The target was a HicB-like antitoxin domain-containing protein from a toxin-antitoxin system: MKNKEFYVVIERDEDGIYIGEVPQLKACYSQGETIDELMQNIREVIEMCLEELQEDSTTEFIGVHKMVI

The starting antibody Fv was: VH: QVQLQQSGDDLVKPGASVKLSCKASGYNFTKRYLDWIKQRPGQGLEWIGRIKVSKEKIYYNEIFKGKATLTVDISSSTAYIQLSSLSSEDSAVYFCARNFAPGLPGGYWGQGTSVTVSS VL: DIQMTQSPASLSASVGETVTITCRTSGDVRFFLAWYQQKQGKSPQLLVYNVDMLLDGVPSRFSGSGSVTQYTLKISSLQPEDFGNYYCQHHYYRSSTFGGGTKVEIK

In silico complex, binder last:
Amino acid sequence: MKNKEFYVVIERDEDGIYIGEVPQLKACYSQGETIDELMQNIREVIEMCLEELQEDSTTEFIGVHKMVI
Amino acid sequence: QVQLQQSGDDLVKPGASVKLSCKASGYNFTKRYLDWIKQRPGQGLEWIGRIKVSKEKIYYNEIFKGKATLTVDISSSTAYIQLSSLSSEDSAVYFCARNFAPGLPGGYWGQGTSVTVSS
Amino acid sequence: DIQMTQSPASLSASVGETVTITCRTSGDVRFFLAWYQQKQGKSPQLLVYNVDMLLDGVPSRFSGSGSVTQYTLKISSLQPEDFGNYYCQHHYYRSSTFGGGTKVEIK
């Protein structure tokens, strides 16, 4: 079994809910009241997305870079 | 296999209260939340509220505050909704639903309980 | 406080036709938009979550799309079992709102 790394992009909305998106996976989103809860929730959604993922991929995810304007 | 078994239909008098049950099986009851949804005859779905079982945290639709009370009994894996001060507008089918996965919508639904408030 | 406006309220179609149902929201619902099917006298069944992800076992003739405040459920090549009511839902963490529904009838 290989360990795979996923990036979770996290936002906090005006109501204080944390919203997570995994840019490496289609429709992989979740939410939580704390970052810890979001990370637990998004882990389960990632696992669901991997069960539906086709092995073949034409792109490689390299990472996320911060840019200041 | 996830199942939500709801209590039998009720005929009740105006002004009374009724308590409906939703017995969960096939999963760890504390690992998901449960929603309650109202549907009047020939009408659409109306969200009543949500109970996060592990924390016993409850979120209500504002229009159901004072009408509906959500509770759980963890030892019996059963969720309840109590409806108070019943009127004809409360005649509806009431569904319980479990989220499909954390942060996701209702993937498993009970069969519904019909409440009829007689005049 | 998100309001959900579903259109049309009803439509008639023949087997084999393609239909489109629209859900407009009063605010940005981000990714948390779902679609349900409900047949007469039955419980709703989840079809699509997170805008465009089909639940396992849902036929590929169903597809979801949209962003921000406008979302669409498309049913290609309607089958007899597809007639019924369809609802969109904003599934926020602390609350939820359903659209008014769309009845899909056989022509």

The site spanned a helical face of the target (E37 to E52), strands carrying I17, I19 and Y29 to G32, and adjoining loops. CDR-H3 lay against the helical face, while VL covered the strands and reached the acidic D13, E14 and D15. Numbering is sequential along each chain, and antibody residues carry VH or VL; unprefixed residues are the target's. All structures and outcomes here were predicted, with no measured affinities behind them.

The first round combined VH G103V with VL D56Q and was predicted to be neutral. In CDR-H3, valine packed on Q31 where glycine had made a backbone hydrogen bond, and neighbouring VH P102 lost its bond to S30. VL position 56 only grazed E52 either way. The starting design stayed.

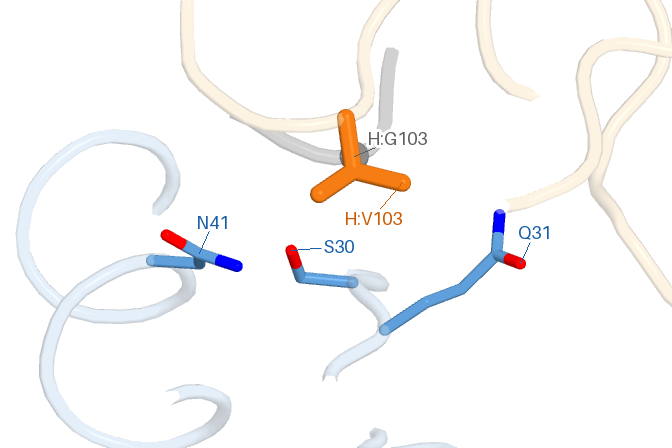
VH G103V near S30, Q31 and N41, with the old side chain gray, the new one orange and target residues blue. Each close-up shows one of several predicted models, with close polar atoms joined by dashes; some don't hold up in repeat predictions, and the text doesn't count them.

Pairing VH L104S with VL F31P left predicted affinity essentially unchanged. Serine gave up the leucine's hydrophobic contacts with V45 and M48. In CDR-L1, phenylalanine had packed on I19, E21 and Y29, whereas proline reached only Y29. The pair was not kept.

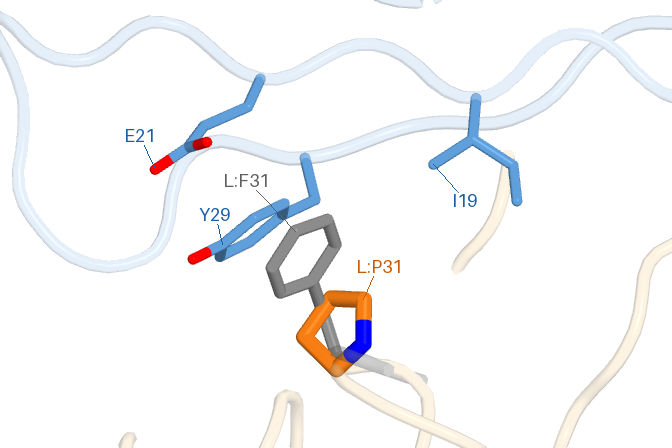
VL F31P with I19, E21 and Y29.

VL F31M alone was predicted to be neutral and was also set aside. Methionine likewise retained only Y29, while VL R30 picked up packing on I19. The aromatic ring seemed dispensable.

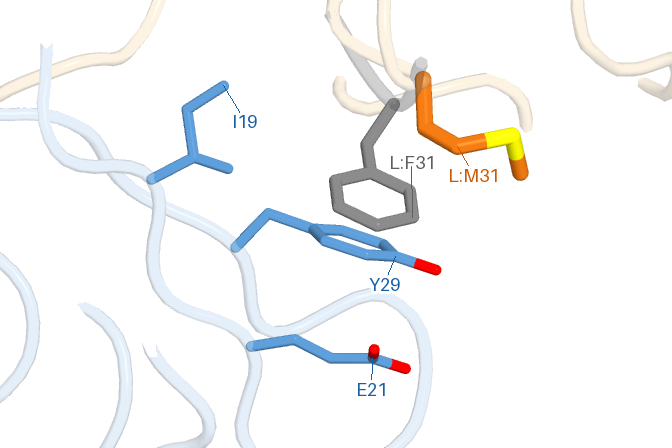
VL F31M beside I19, E21 and Y29.

With VL F31I and VL Y92E, predicted affinity decreased. In CDR-L3, the tyrosine had hydrogen-bonded to D13 and D15; glutamate instead put a negative charge near D15. Repulsion was a plausible cause, though isoleucine also kept only Y29, and VL F32 lost its packing on Y29 and S30.

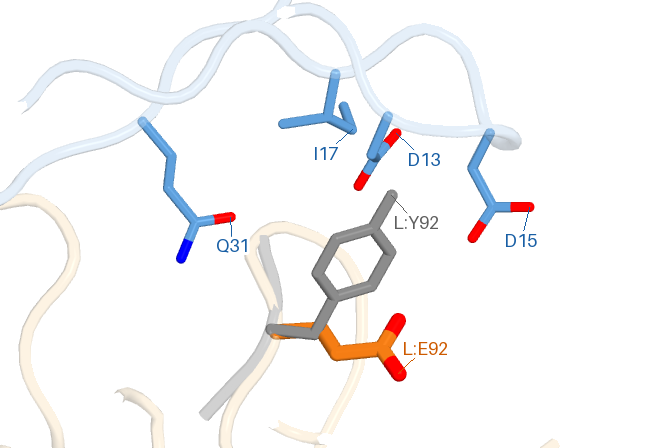
VL Y92E with D13, D15, I17 and Q31.

VH L104M with the framework mutation VL Y49N made no appreciable difference to predicted affinity. Methionine only brushed A27 and V45, and asparagine lost the tyrosine's marginal contact with M48 and E52. Neither was carried forward.

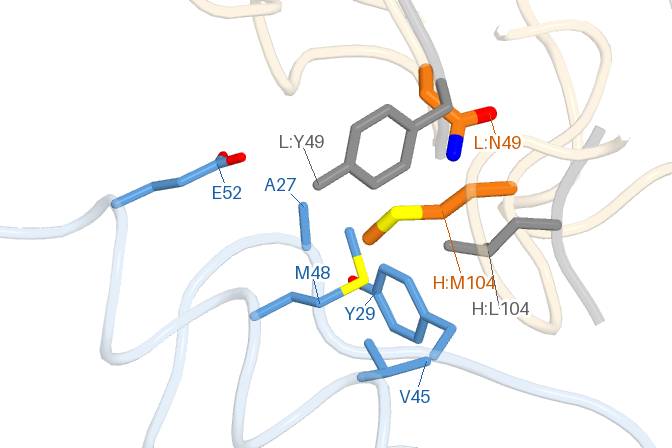
VH L104M and VL Y49N near A27, Y29, V45, M48 and E52.

The combination of VL F32I and VL Y92I was predicted to be deleterious. VL F32 had spread across I19, Y29, S30 and Q31, but isoleucine reached only I19. At VL position 92, the aliphatic side chain could not hydrogen-bond to the aspartates. Either loss could have mattered.

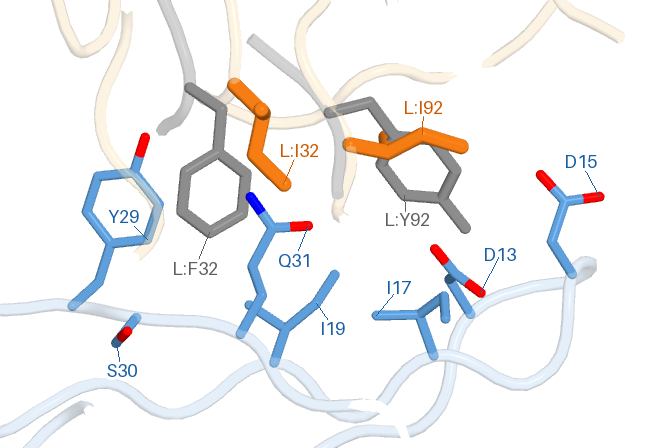
VL F32I and VL Y92I with D13, D15, I19, Y29 and Q31.

VL F31P, this time alone, increased predicted affinity and gave the best design so far. The contacts did not explain it: proline kept only Y29, VL R30 lost its salt bridge to E11, and VL N50 its hydrogen bond to the Y29 backbone. Proline may have steadied the loop in a useful conformation. The comparison with round two suggested that VH L104S had cancelled this gain.

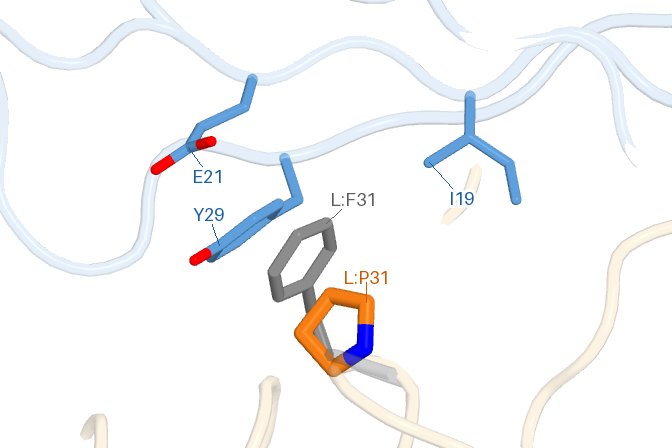
VL F31P next to I19, E21 and Y29.

On that new background, VL Y92R was predicted to be neutral and was not retained. Arginine formed salt bridges with D13, E14 and D15, but the tyrosine's packing on D13 and I17 disappeared, as did that of VL Y93 on E37. Gains and losses perhaps balanced.

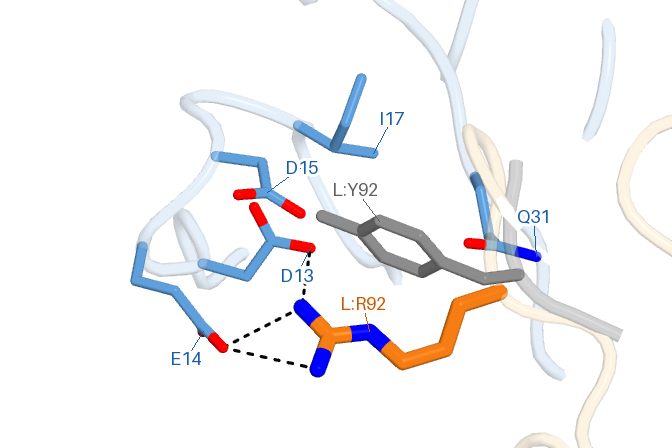
VL Y92R with D13, E14, D15 and I17.

Predicted affinity decreased sharply with VH P102F and VH L104Q. The proline had packed on N41 and E44; phenylalanine kept N41 and traded the E44 packing for a backbone hydrogen bond. Glutamine still touched V45 and bonded to the Y29 backbone. With so little contact lost, altered loop geometry or the cost of burying an amide were possible explanations.

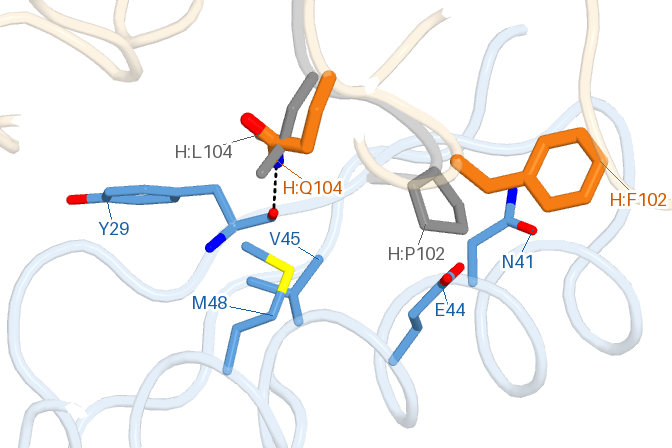
VH P102F and VH L104Q with Y29, N41, E44, V45 and M48.

VH P102Y on its own was predicted to be deleterious. Tyrosine made the same contacts as phenylalanine had, while VH A101 shifted from M48 to E44 and VH L104 gained M48. This rearrangement suggested that the compact proline helped seat CDR-H3 against the helix.

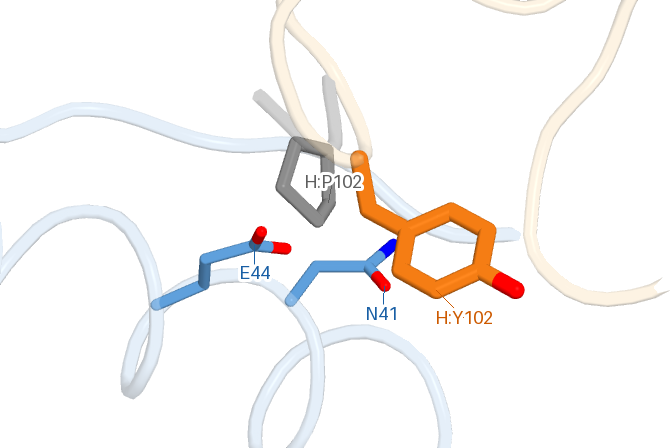
VH P102Y beside N41 and E44.

For VH G103H with VL F32Y, the decrease in predicted affinity was large. Histidine packed on Y29, S30, V45 and M48, but the glycine's backbone bond to Q31 went, along with the VH P102 bond to S30 and the VH K52 salt bridge to E37. Tyrosine hydrogen-bonded to Q31 yet lost I19 and S30. The added bulk may have displaced the loops.

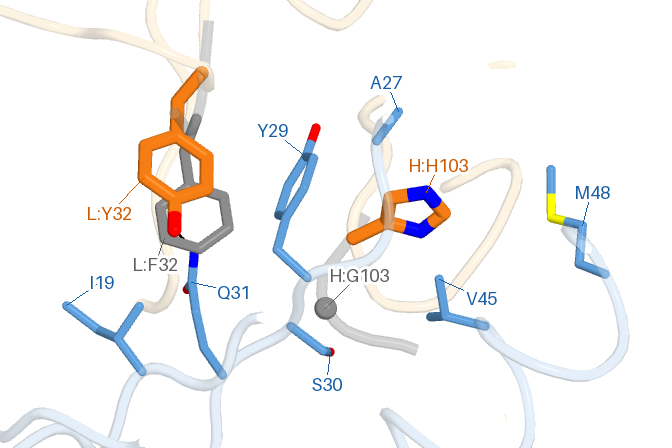
VH G103H and VL F32Y among I19, Y29, S30, Q31, V45 and M48.

VH L104V plus VL M53L was predicted to be strongly deleterious. In CDR-L2, leucine packed on K26 and A27 just as methionine had. Valine touched M48 instead of V45, and CDR-H3 lost its backbone bonds to S30 and Q31. Branching close to the backbone might have distorted that loop, although neither mutation was tested alone.

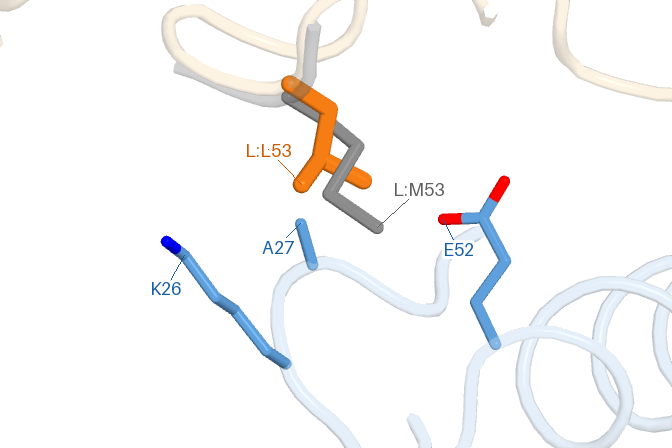
VL M53L with K26, A27 and E52.

Predicted affinity increased with VL H91Y and VL Y92K, making this the best design so far. VL Y91 preserved the histidine's backbone bond to Q31, while lysine replaced the old tyrosine's hydrogen bonds and packing with salt bridges to D13, E14 and D15. The charges were complementary, but arginine had made the same bridges without benefit, so charge alone could not take the credit.

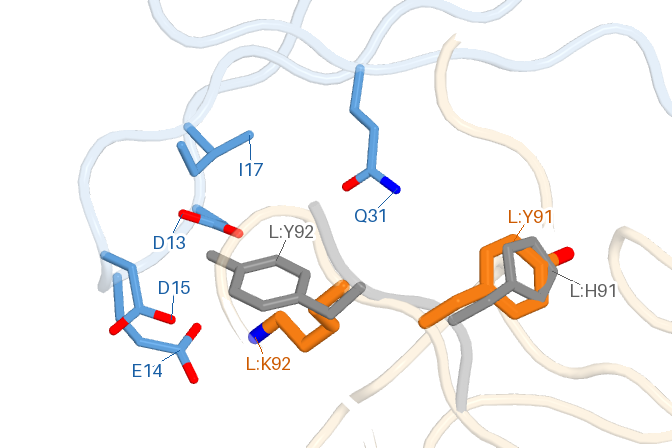
VL H91Y and VL Y92K with D13, E14, D15, I17 and Q31.

Added to that design, VH S54R decreased predicted affinity. Neither side chain at this CDR-H2 position made steady contact with the target, and VH K52 even gained a salt bridge to E33. The contacts left the decrease unexplained.

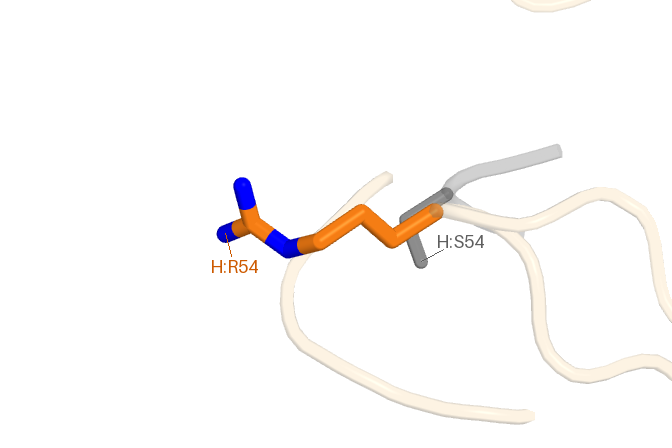
VH S54R, with no target residue close enough to be drawn.

VH P102G brought a steep decrease in predicted affinity. Glycine lost the packing on N41 and E44, its backbone bonded to Q31 instead of S30, and VH G103 lost its own bond to Q31. Since both a larger and a smaller residue had fared worse, proline probably supplied the right combination of shape and rigidity.

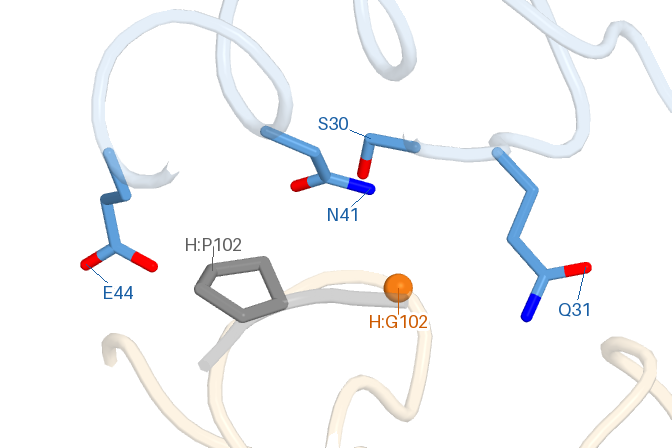
VH P102G near S30, Q31, N41 and E44.

Together, VH A101R and VL K92R were predicted to be deleterious. The VH arginine packed on M48 as alanine had, without gaining a salt bridge. The VL arginine bridged only to D13, losing the lysine's links to E14 and D15. Their contributions could not be separated.

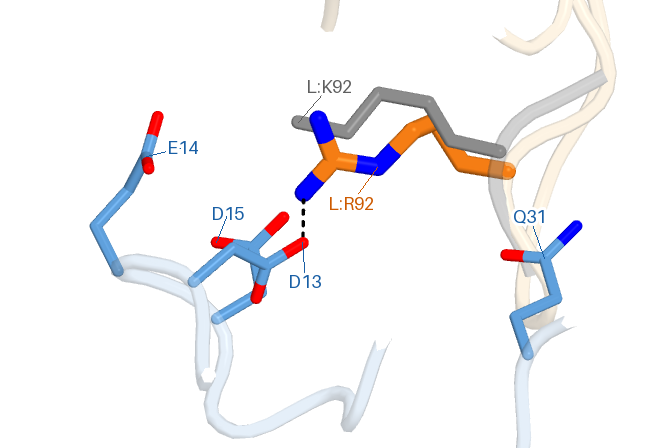
VL K92R with D13, E14, D15 and Q31.

VL F32N with VL K92H decreased predicted affinity substantially. Asparagine hydrogen-bonded to and packed on Q31 but left I19, Y29 and S30. Histidine, usually uncharged, offered a hydrogen bond to D13 and packing on D15 in place of the salt bridges. Both hydrophobic cover and charge pairing had diminished.

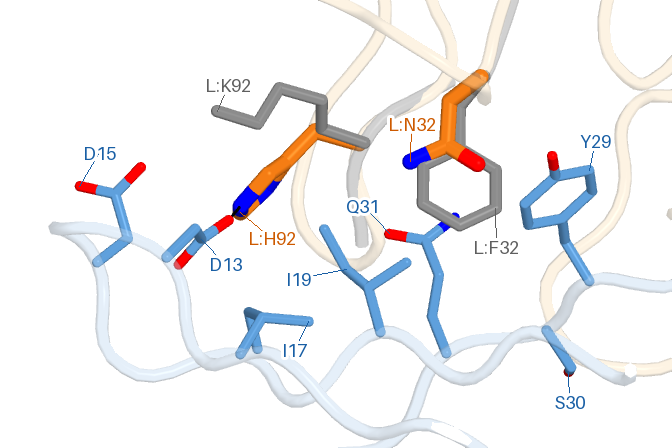
VL F32N and VL K92H with D13, D15, I19, Y29, S30 and Q31.

The pair VH R32F and VH A101R was predicted to be highly deleterious. In CDR-H1, phenylalanine gave up the salt bridge to E44 and found no steady partner. VH R101 again packed on M48, and VL K92 lost E14. The decrease exceeded that of the earlier pair containing VH A101R, consistent with the E44 bridge mattering.

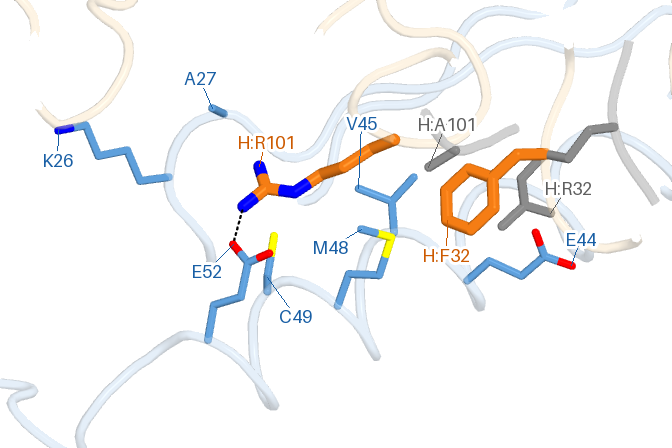
VH R32F and VH A101R near E44, V45, M48 and E52.

The best design overall carried VL F31P, VL H91Y and VL Y92K: VH: QVQLQQSGDDLVKPGASVKLSCKASGYNFTKRYLDWIKQRPGQGLEWIGRIKVSKEKIYYNEIFKGKATLTVDISSSTAYIQLSSLSSEDSAVYFCARNFAPGLPGGYWGQGTSVTVSS VL: DIQMTQSPASLSASVGETVTITCRTSGDVRPFLAWYQQKQGKSPQLLVYNVDMLLDGVPSRFSGSGSVTQYTLKISSLQPEDFGNYYCQHYKYRSSTFGGGTKVEIK

Its predicted affinity was far higher than that of the starting design, though the modelled interface was only moderately confident.

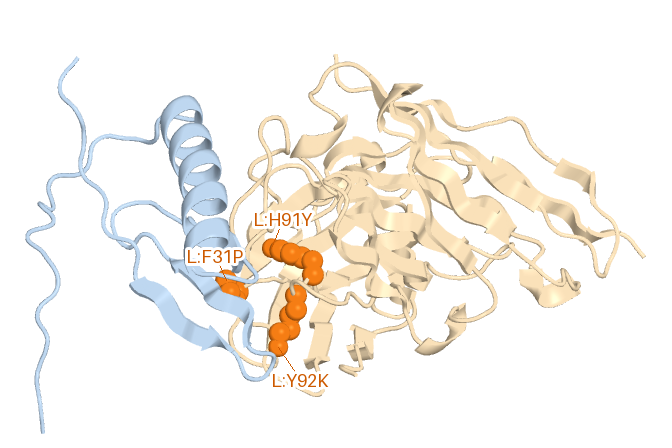
The final complex, with the target pale blue, the binder pale orange and the side chains that differ from the start as orange spheres.

Against this target, the predictions favored a CDR-H3 that fitted closely between strand and helix: proline at VH 102 against N41 and E44, backbone bonds to S30 and Q31, and hydrophobic VH F100, VH A101 and VH L104 on M48 and V45. On the strands, they favored proline at VL 31 and retaining phenylalanine at VL 32, although the latter was only changed in pairs. VL Y93 made broad contacts from I17 to E37 but was never varied.

Around that core, basic side chains met the target's acids: VL K92, introduced with VL Y91, at D13 to D15, and the original VH R32, VH K52 and VL R94 at E44, E37 and E33. The predictions argued against replacing VH P102 or adding arginine at VH 54 and, less directly, against an acid at VL 92 or large residues at VH 101 and VH 103. Extra contacts or positive charge alone did not ensure higher predicted affinity.